# Fitting a nanobody to the surface of acylphosphatase

This site on bacterial acylphosphatase poses a mixed chemical problem. Its loops present a tyrosine and prolines, while a neighboring helix sets small residues among charged ones. A binder has to cover the nonpolar surface while leaving polar groups with partners or access to water.

Target sequence: MSHQRLTMRISGKVQGVYYRASAAEKAEELGVTGYAKNLPDGRVEVIAEGPQTALASLQRWCNDGPPAADVDRVDATEGPATGEFTGFETR

Starting nanobody (VHH) sequence: QLQLVESGGGLVQAGGSMRLSCAASGSIIGYIMGWHRQAPGKQRELVAAIIGGHTDYDDSVKGRFTISRDNTKNTVYLQMNSLKVEDTAVYYCARASGIKGGGERYWGQGTQVTVSS

The two are predicted to dock like this:
Amino acid sequence: MSHQRLTMRISGKVQGVYYRASAAEKAEELGVTGYAKNLPDGRVEVIAEGPQTALASLQRWCNDGPPAADVDRVDATEGPATGEFTGFETR
Amino acid sequence: QLQLVESGGGLVQAGGSMRLSCAASGSIIGYIMGWHRQAPGKQRELVAAIIGGHTDYDDSVKGRFTISRDNTKNTVYLQMNSLKVEDTAVYYCARASGIKGGGERYWGQGTQVTVSS
């Protein structure tokens, strides 16, 4: 199995700008699983599992986000997939 | 010029339900559709959004509100259950592009929702 796990924390004007729903749409397009969640500190957390090439594409998208977003930084960590997700959710 | 017209607001008792509608004068296919609300003295805040088959909700309404759309009628809905006094606000429909440079966000005129105890 070549699936990996990408953990991202996105900083900037990223809450209240459709980021989570847009990330879910992009993740579905790429065939990755996981979730997008608003954090109390104003960041968005994106956990994604899938093939490395799909995760790289998702990470590139996360640097831009939807049009209303103004992304300052994406902090990313890679690791082995857990297989815990069956789809991509907004939390 | 795209127009969004909200309807279905009014007065409701706490614990009650209400369904808002937003009729668009053009296609909503491929767009982000959202409901926002503005309570007195507060900033307008996102309540729910839908793009494709994906929905997202503010934590304060999750489990109580449901956003949906009917693409054949170019209409977006917000089903609001278990309403609380703090849900009192003007509710606005919005249509936004999912692509950078895809144009301005469009807003409706708003519909008042008042939840009485």

All structures here are modeled, so every effect on binding is a prediction rather than a measurement. Numbering runs sequentially along each chain, not by an antibody scheme. Residues belong to the nanobody unless marked as the target's. Each variant is built on and compared with the baseline, the best design so far.

## I32V, D56G and K100N

What happens when a side chain is shortened in each binding loop (CDR)?

Predicted affinity decreases sharply, and the starting design remains the baseline. In that design, I32 rests against target Y18, D56 forms a salt bridge with target R20, and K100 hydrogen-bonds to the backbone of target P66, P67 and A69. The variant cannot be placed reliably on the target, and no single edit can be blamed.

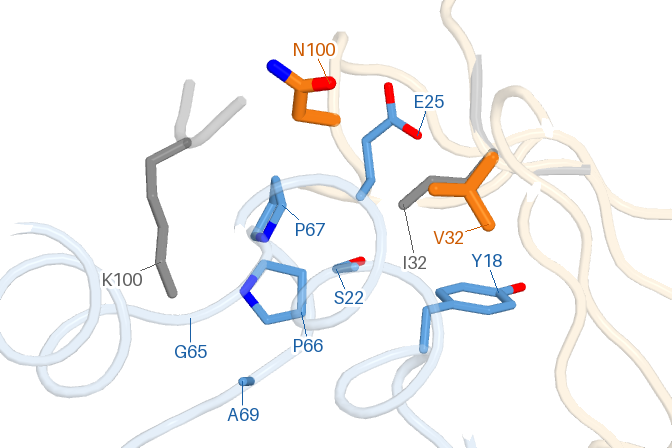
K100N and I32V, overlaid on the baseline pose near target Y18, P66 and P67, with old side chains gray, new ones orange and target residues blue. Only one of the repeated predictions is pictured each time, with dashes for its possible hydrogen bonds; the text counts only contacts that most of the models share.

## G34V

How does valine compare with glycine at this CDR1 position?

The variant is a much poorer predicted binder and is dropped. G34 only grazes target Y18, yet valine leaves the binding mode uncertain. There may be no room for a branched side chain beside the ring.

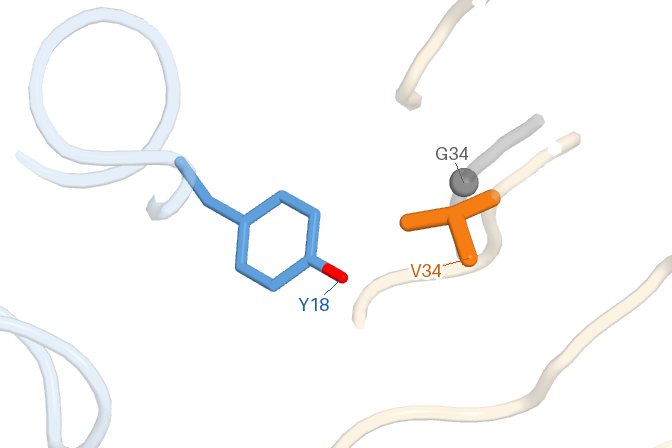
G34V beside target Y18.

## I51V and R105M

What follows from trimming a CDR2 isoleucine and removing a CDR3 charge?

Predicted affinity increases, and both edits enter the baseline. V51 keeps isoleucine's contacts with target A21 and E25 and adds target S22. M105 lies against target Y18 without arginine's hydrogen bond. Valine may fit the helix more closely, but this variant does not separate the two effects.

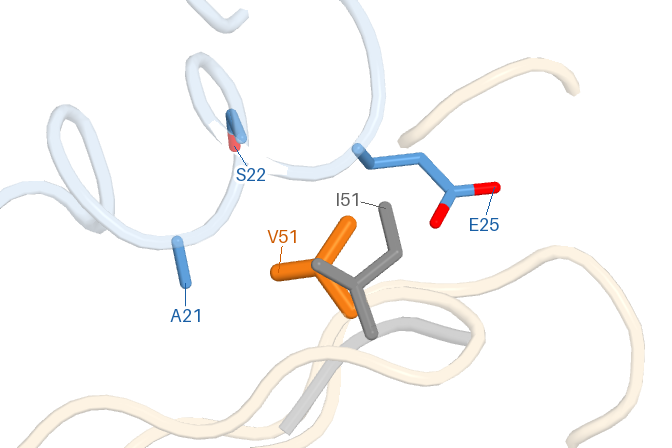
I51V with target A21, S22 and E25.

## I32L, T55S and D56Y

How do two conservative edits combine with a new aromatic ring in CDR2?

The combination is far inferior by the score and is not kept. In the baseline, I32 contacts target Y18, the T55 backbone hydrogen-bonds to target T90, and D56 engages target R20, A21 and T90. Tyrosine could crowd that last spot, but with three edits and no dependable model of the complex, the cause stays open.

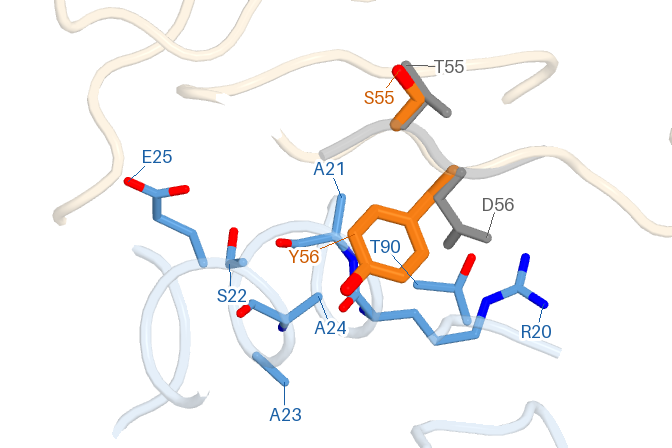
D56Y and T55S, overlaid on the baseline pose near target R20, A21 and T90.

## H54A

What is the effect of reducing a CDR2 histidine to alanine?

This gives a much better predicted binder and a new baseline. H54 hydrogen-bonds to target E28 and the backbone of target A24. Alanine gives up both bonds but still sits against target A24 and E25. A methyl group probably fits this helix face more easily, and the lost bonds may not have repaid the cost of stripping water from histidine.

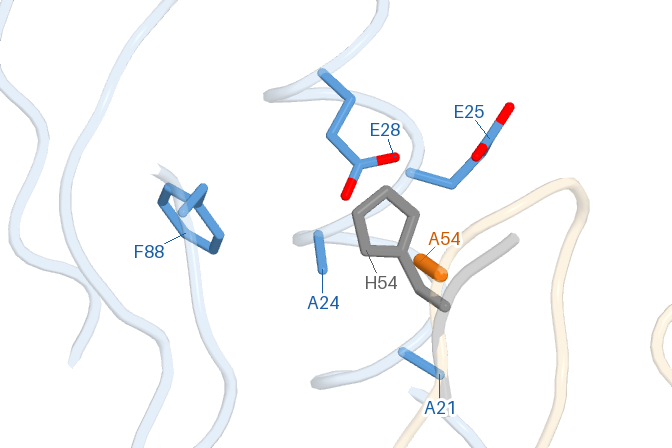
H54A with target A24, E25 and E28.

## G52P

How does CDR2 respond to proline in place of glycine?

Predicted affinity decreases steeply, so G52 stays. Proline makes fuller contact with target E25, but its neighbors lose out. V51 leaves target S22, and the backbone hydrogen bonds from G53 to target E25 and from T55 to target T90 disappear. The rigid ring probably distorts the loop.

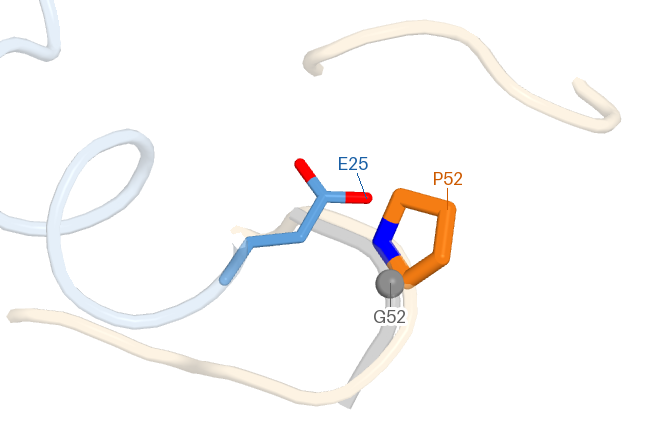
G52P beside target E25.

## A49L and G52L

What do two leucines do in place of small CDR2 residues?

They make a far poorer predicted binder, and the baseline stands. A49 normally sits against target Y18, while G52 skims target E25. No trustworthy binding arrangement emerges for the variant, which suggests that one or both positions cannot take the bulk.

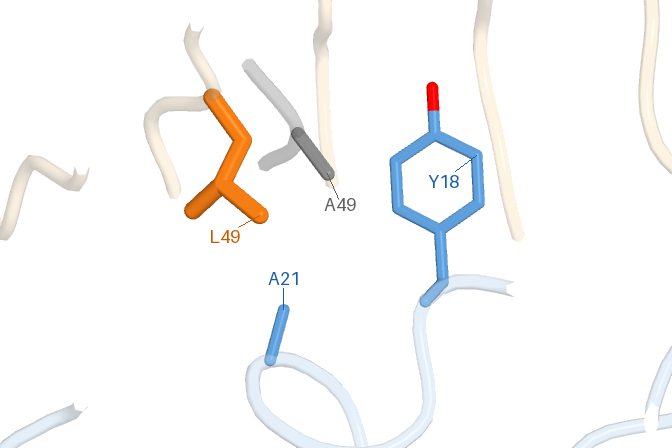
A49L with target Y18 and A21.

## I32N and S97N

What changes with an asparagine in both CDR1 and CDR3?

The variant is inferior by the score and is set aside. N32 keeps contact with target Y18 and hydrogen-bonds to target S22, while N97, like serine, only brushes target P67. The G34 backbone gains a bond to target Y18, but T55, Y57 and K100 lose theirs to target T90, R20 and P66, respectively. The new bonds apparently fail to offset the losses.

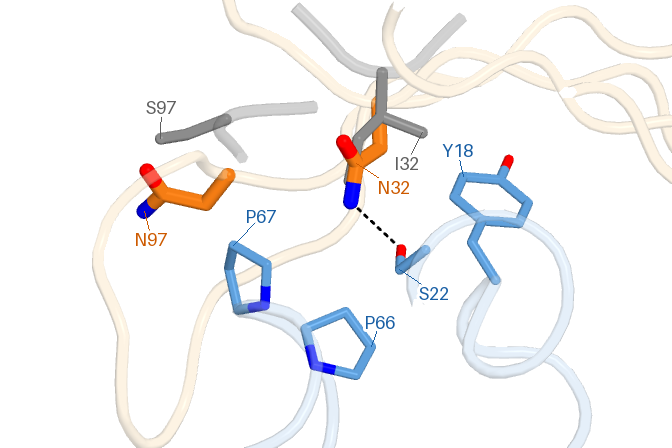
I32N and S97N with target Y18, S22, P66 and P67.

## G98R

What does arginine do in place of this CDR3 glycine?

Predicted affinity increases, and R98 joins the baseline. Glycine has only a glancing contact with target P67, whereas arginine forms a salt bridge with target E29. Its reach and positive charge plausibly account for the gain.

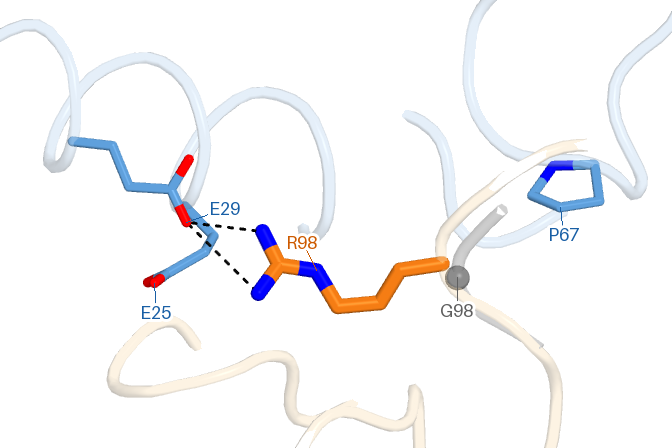
G98R with target E25, E29 and P67.

## I28V, S97G and R98F

What if that arginine becomes phenylalanine while a CDR1 and a CDR3 residue shrink?

The result is superior by the score, and all three edits carry forward. Position 28 makes no lasting target contact either way. G97 and F98 only graze target P67, and the salt bridge to target E29 is gone. I32 now meets target P67 and A96 meets target Y18, while K100 releases target D64 and P67. The loops may settle into better nonpolar packing, though no one edit can take the credit.

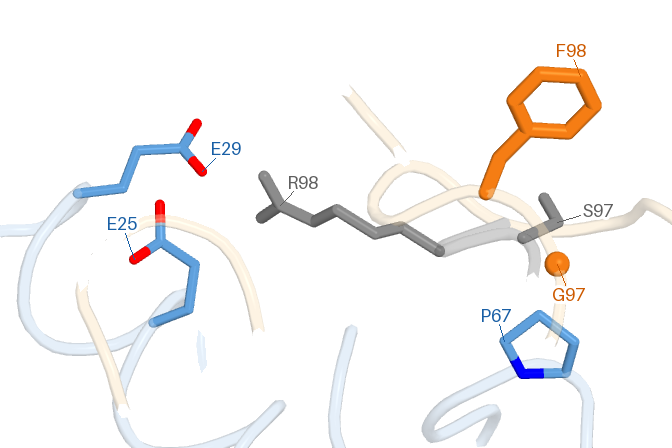
R98F and S97G with target E25, E29 and P67.

## D56S

How much does the charge on this CDR2 residue matter?

Predicted affinity is essentially unchanged, and the baseline retains D56. Serine still contacts target R20, A21 and T90, but lacks the salt bridge to target R20 and the hydrogen bond to target T90. The T55 backbone gains a bond to that threonine, perhaps compensating. The charge appears dispensable here.

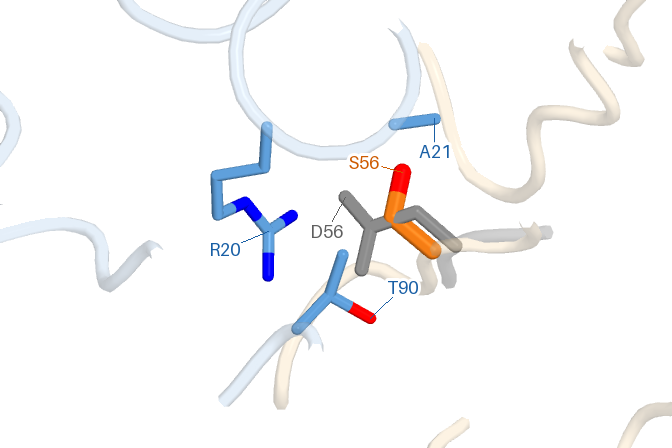
D56S with target R20, A21 and T90.

## G52K, G53A and T55I

What comes of enlarging three CDR2 residues together?

This variant is a poorer predicted binder and is not adopted. K52 makes fuller contact with target E25, A53 preserves the backbone bond to it, and A54 adds another. I55, like threonine, has little target contact. Y57 loses its backbone bond to target R20, so gains in one part of the loop may come at the expense of another.

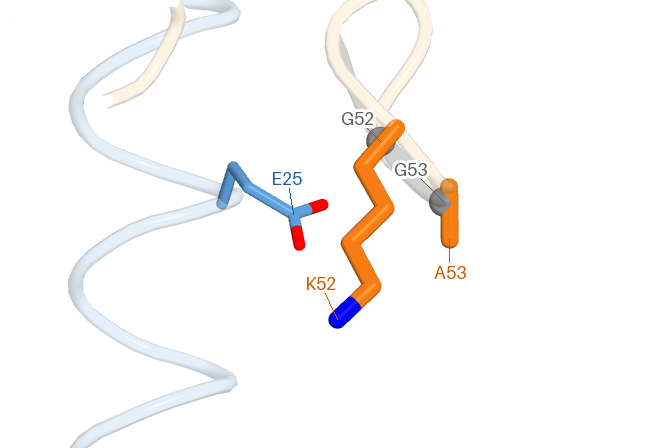
G53A and G52K beside target E25.

## G97V

How does a branched side chain fare at this CDR3 glycine?

It is far inferior by the score, so G97 remains. Either residue only skims target P67. With valine, F98 gains contacts with target P66 and P67, and M105 with target Y18. These contacts do not explain the decline; the loop may need glycine's backbone freedom.

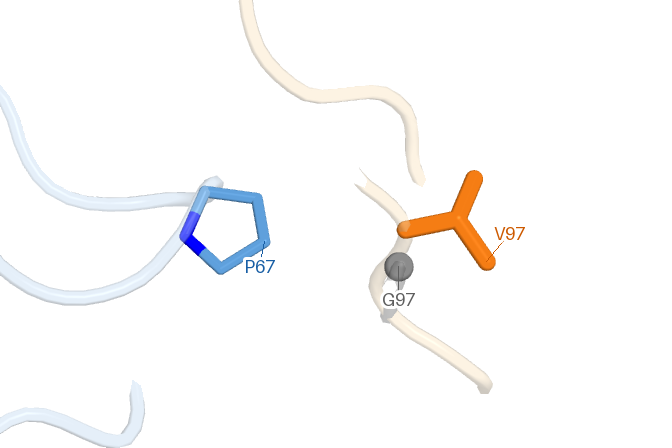
G97V beside target P67.

## D58A, A94R and G102P

What results from removing a CDR2 acid while adding arginine and proline to CDR3?

Predicted affinity decreases greatly, leaving the baseline as it is. Positions 58 and 102 lose faint contacts with target R20 and P67, respectively. R94 meets target Y18 more fully than alanine does, and M105 reaches target P67 and A68. A buried charge or a stiffened loop could be responsible, but neither is tested alone.

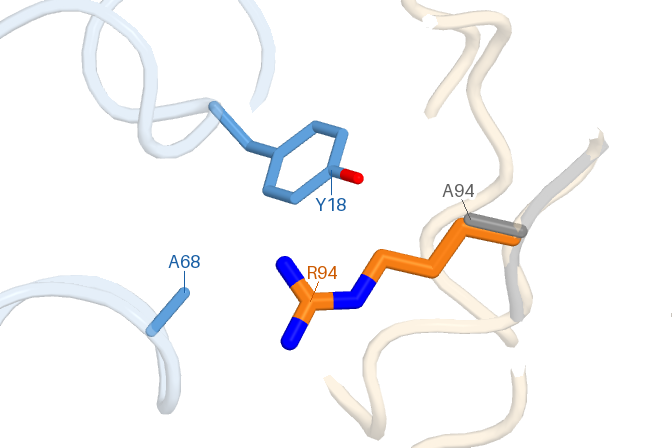
A94R with target Y18 and A68.

## V51I

What happens when position 51 in CDR2 returns to isoleucine?

The variant is a much poorer predicted binder, and valine stays. Isoleucine retains contact with target A21, S22 and E25 and also reaches target Y18. Its extra carbon may crowd a snug fit, which suggests that I51V contributes to the earlier gain with R105M.

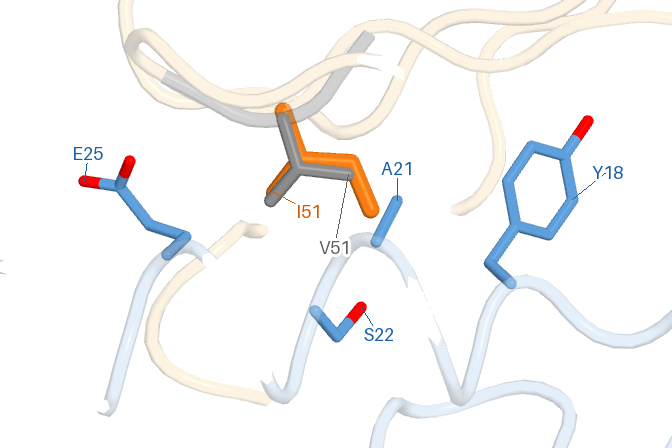
V51I with target Y18, A21, S22 and E25.

## A96M

How does methionine compare with alanine at this CDR3 position?

By the score, methionine is inferior, and A96 is retained. Both side chains rest against target Y18, so the contacts offer no clear explanation. Limited room around the ring is one possibility.

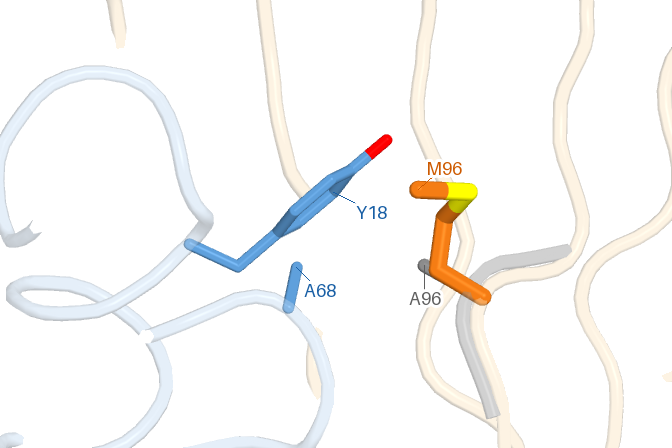
A96M with target Y18 and A68.

## The best design and what the target favors

The best design carries I28V, I51V, H54A, S97G, G98F and R105M. It is a far better predicted binder than the start, and its interface is modeled with confidence.

Final sequence: QLQLVESGGGLVQAGGSMRLSCAASGSVIGYIMGWHRQAPGKQRELVAAIVGGATDYDDSVKGRFTISRDNTKNTVYLQMNSLKVEDTAVYYCARAGFIKGGGEMYWGQGTQVTVSS

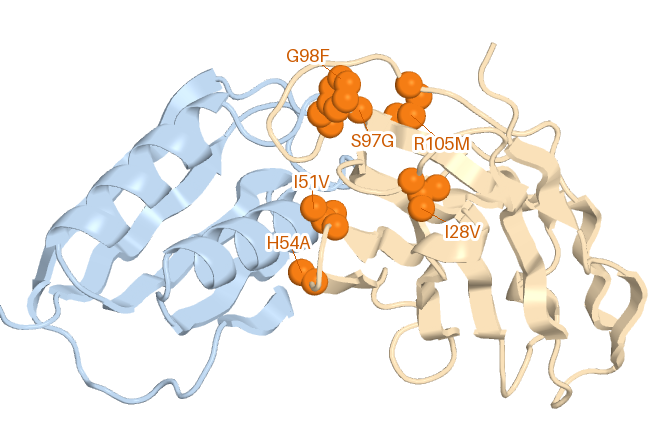
The final complex, with the target pale blue, the binder pale orange and side chains that differ from the start as orange spheres.

The predictions favor a close-fitting pocket around target Y18, lined by nonpolar I32, L46, A49 and A96, with a hydrogen bond from framework H36. Along the target helix they favor compact side chains, valine at 51 and alanine at 54, supported by backbone hydrogen bonds from G53 to target E25 and from Y57 to target R20. Position 56 accepts either aspartate or serine, both small and polar.

They also favor keeping glycine at 34, 52 and 97. The changes to avoid are added bulk around target Y18 and edits that disrupt the backbone bonds of CDR2, even when they bring new contacts.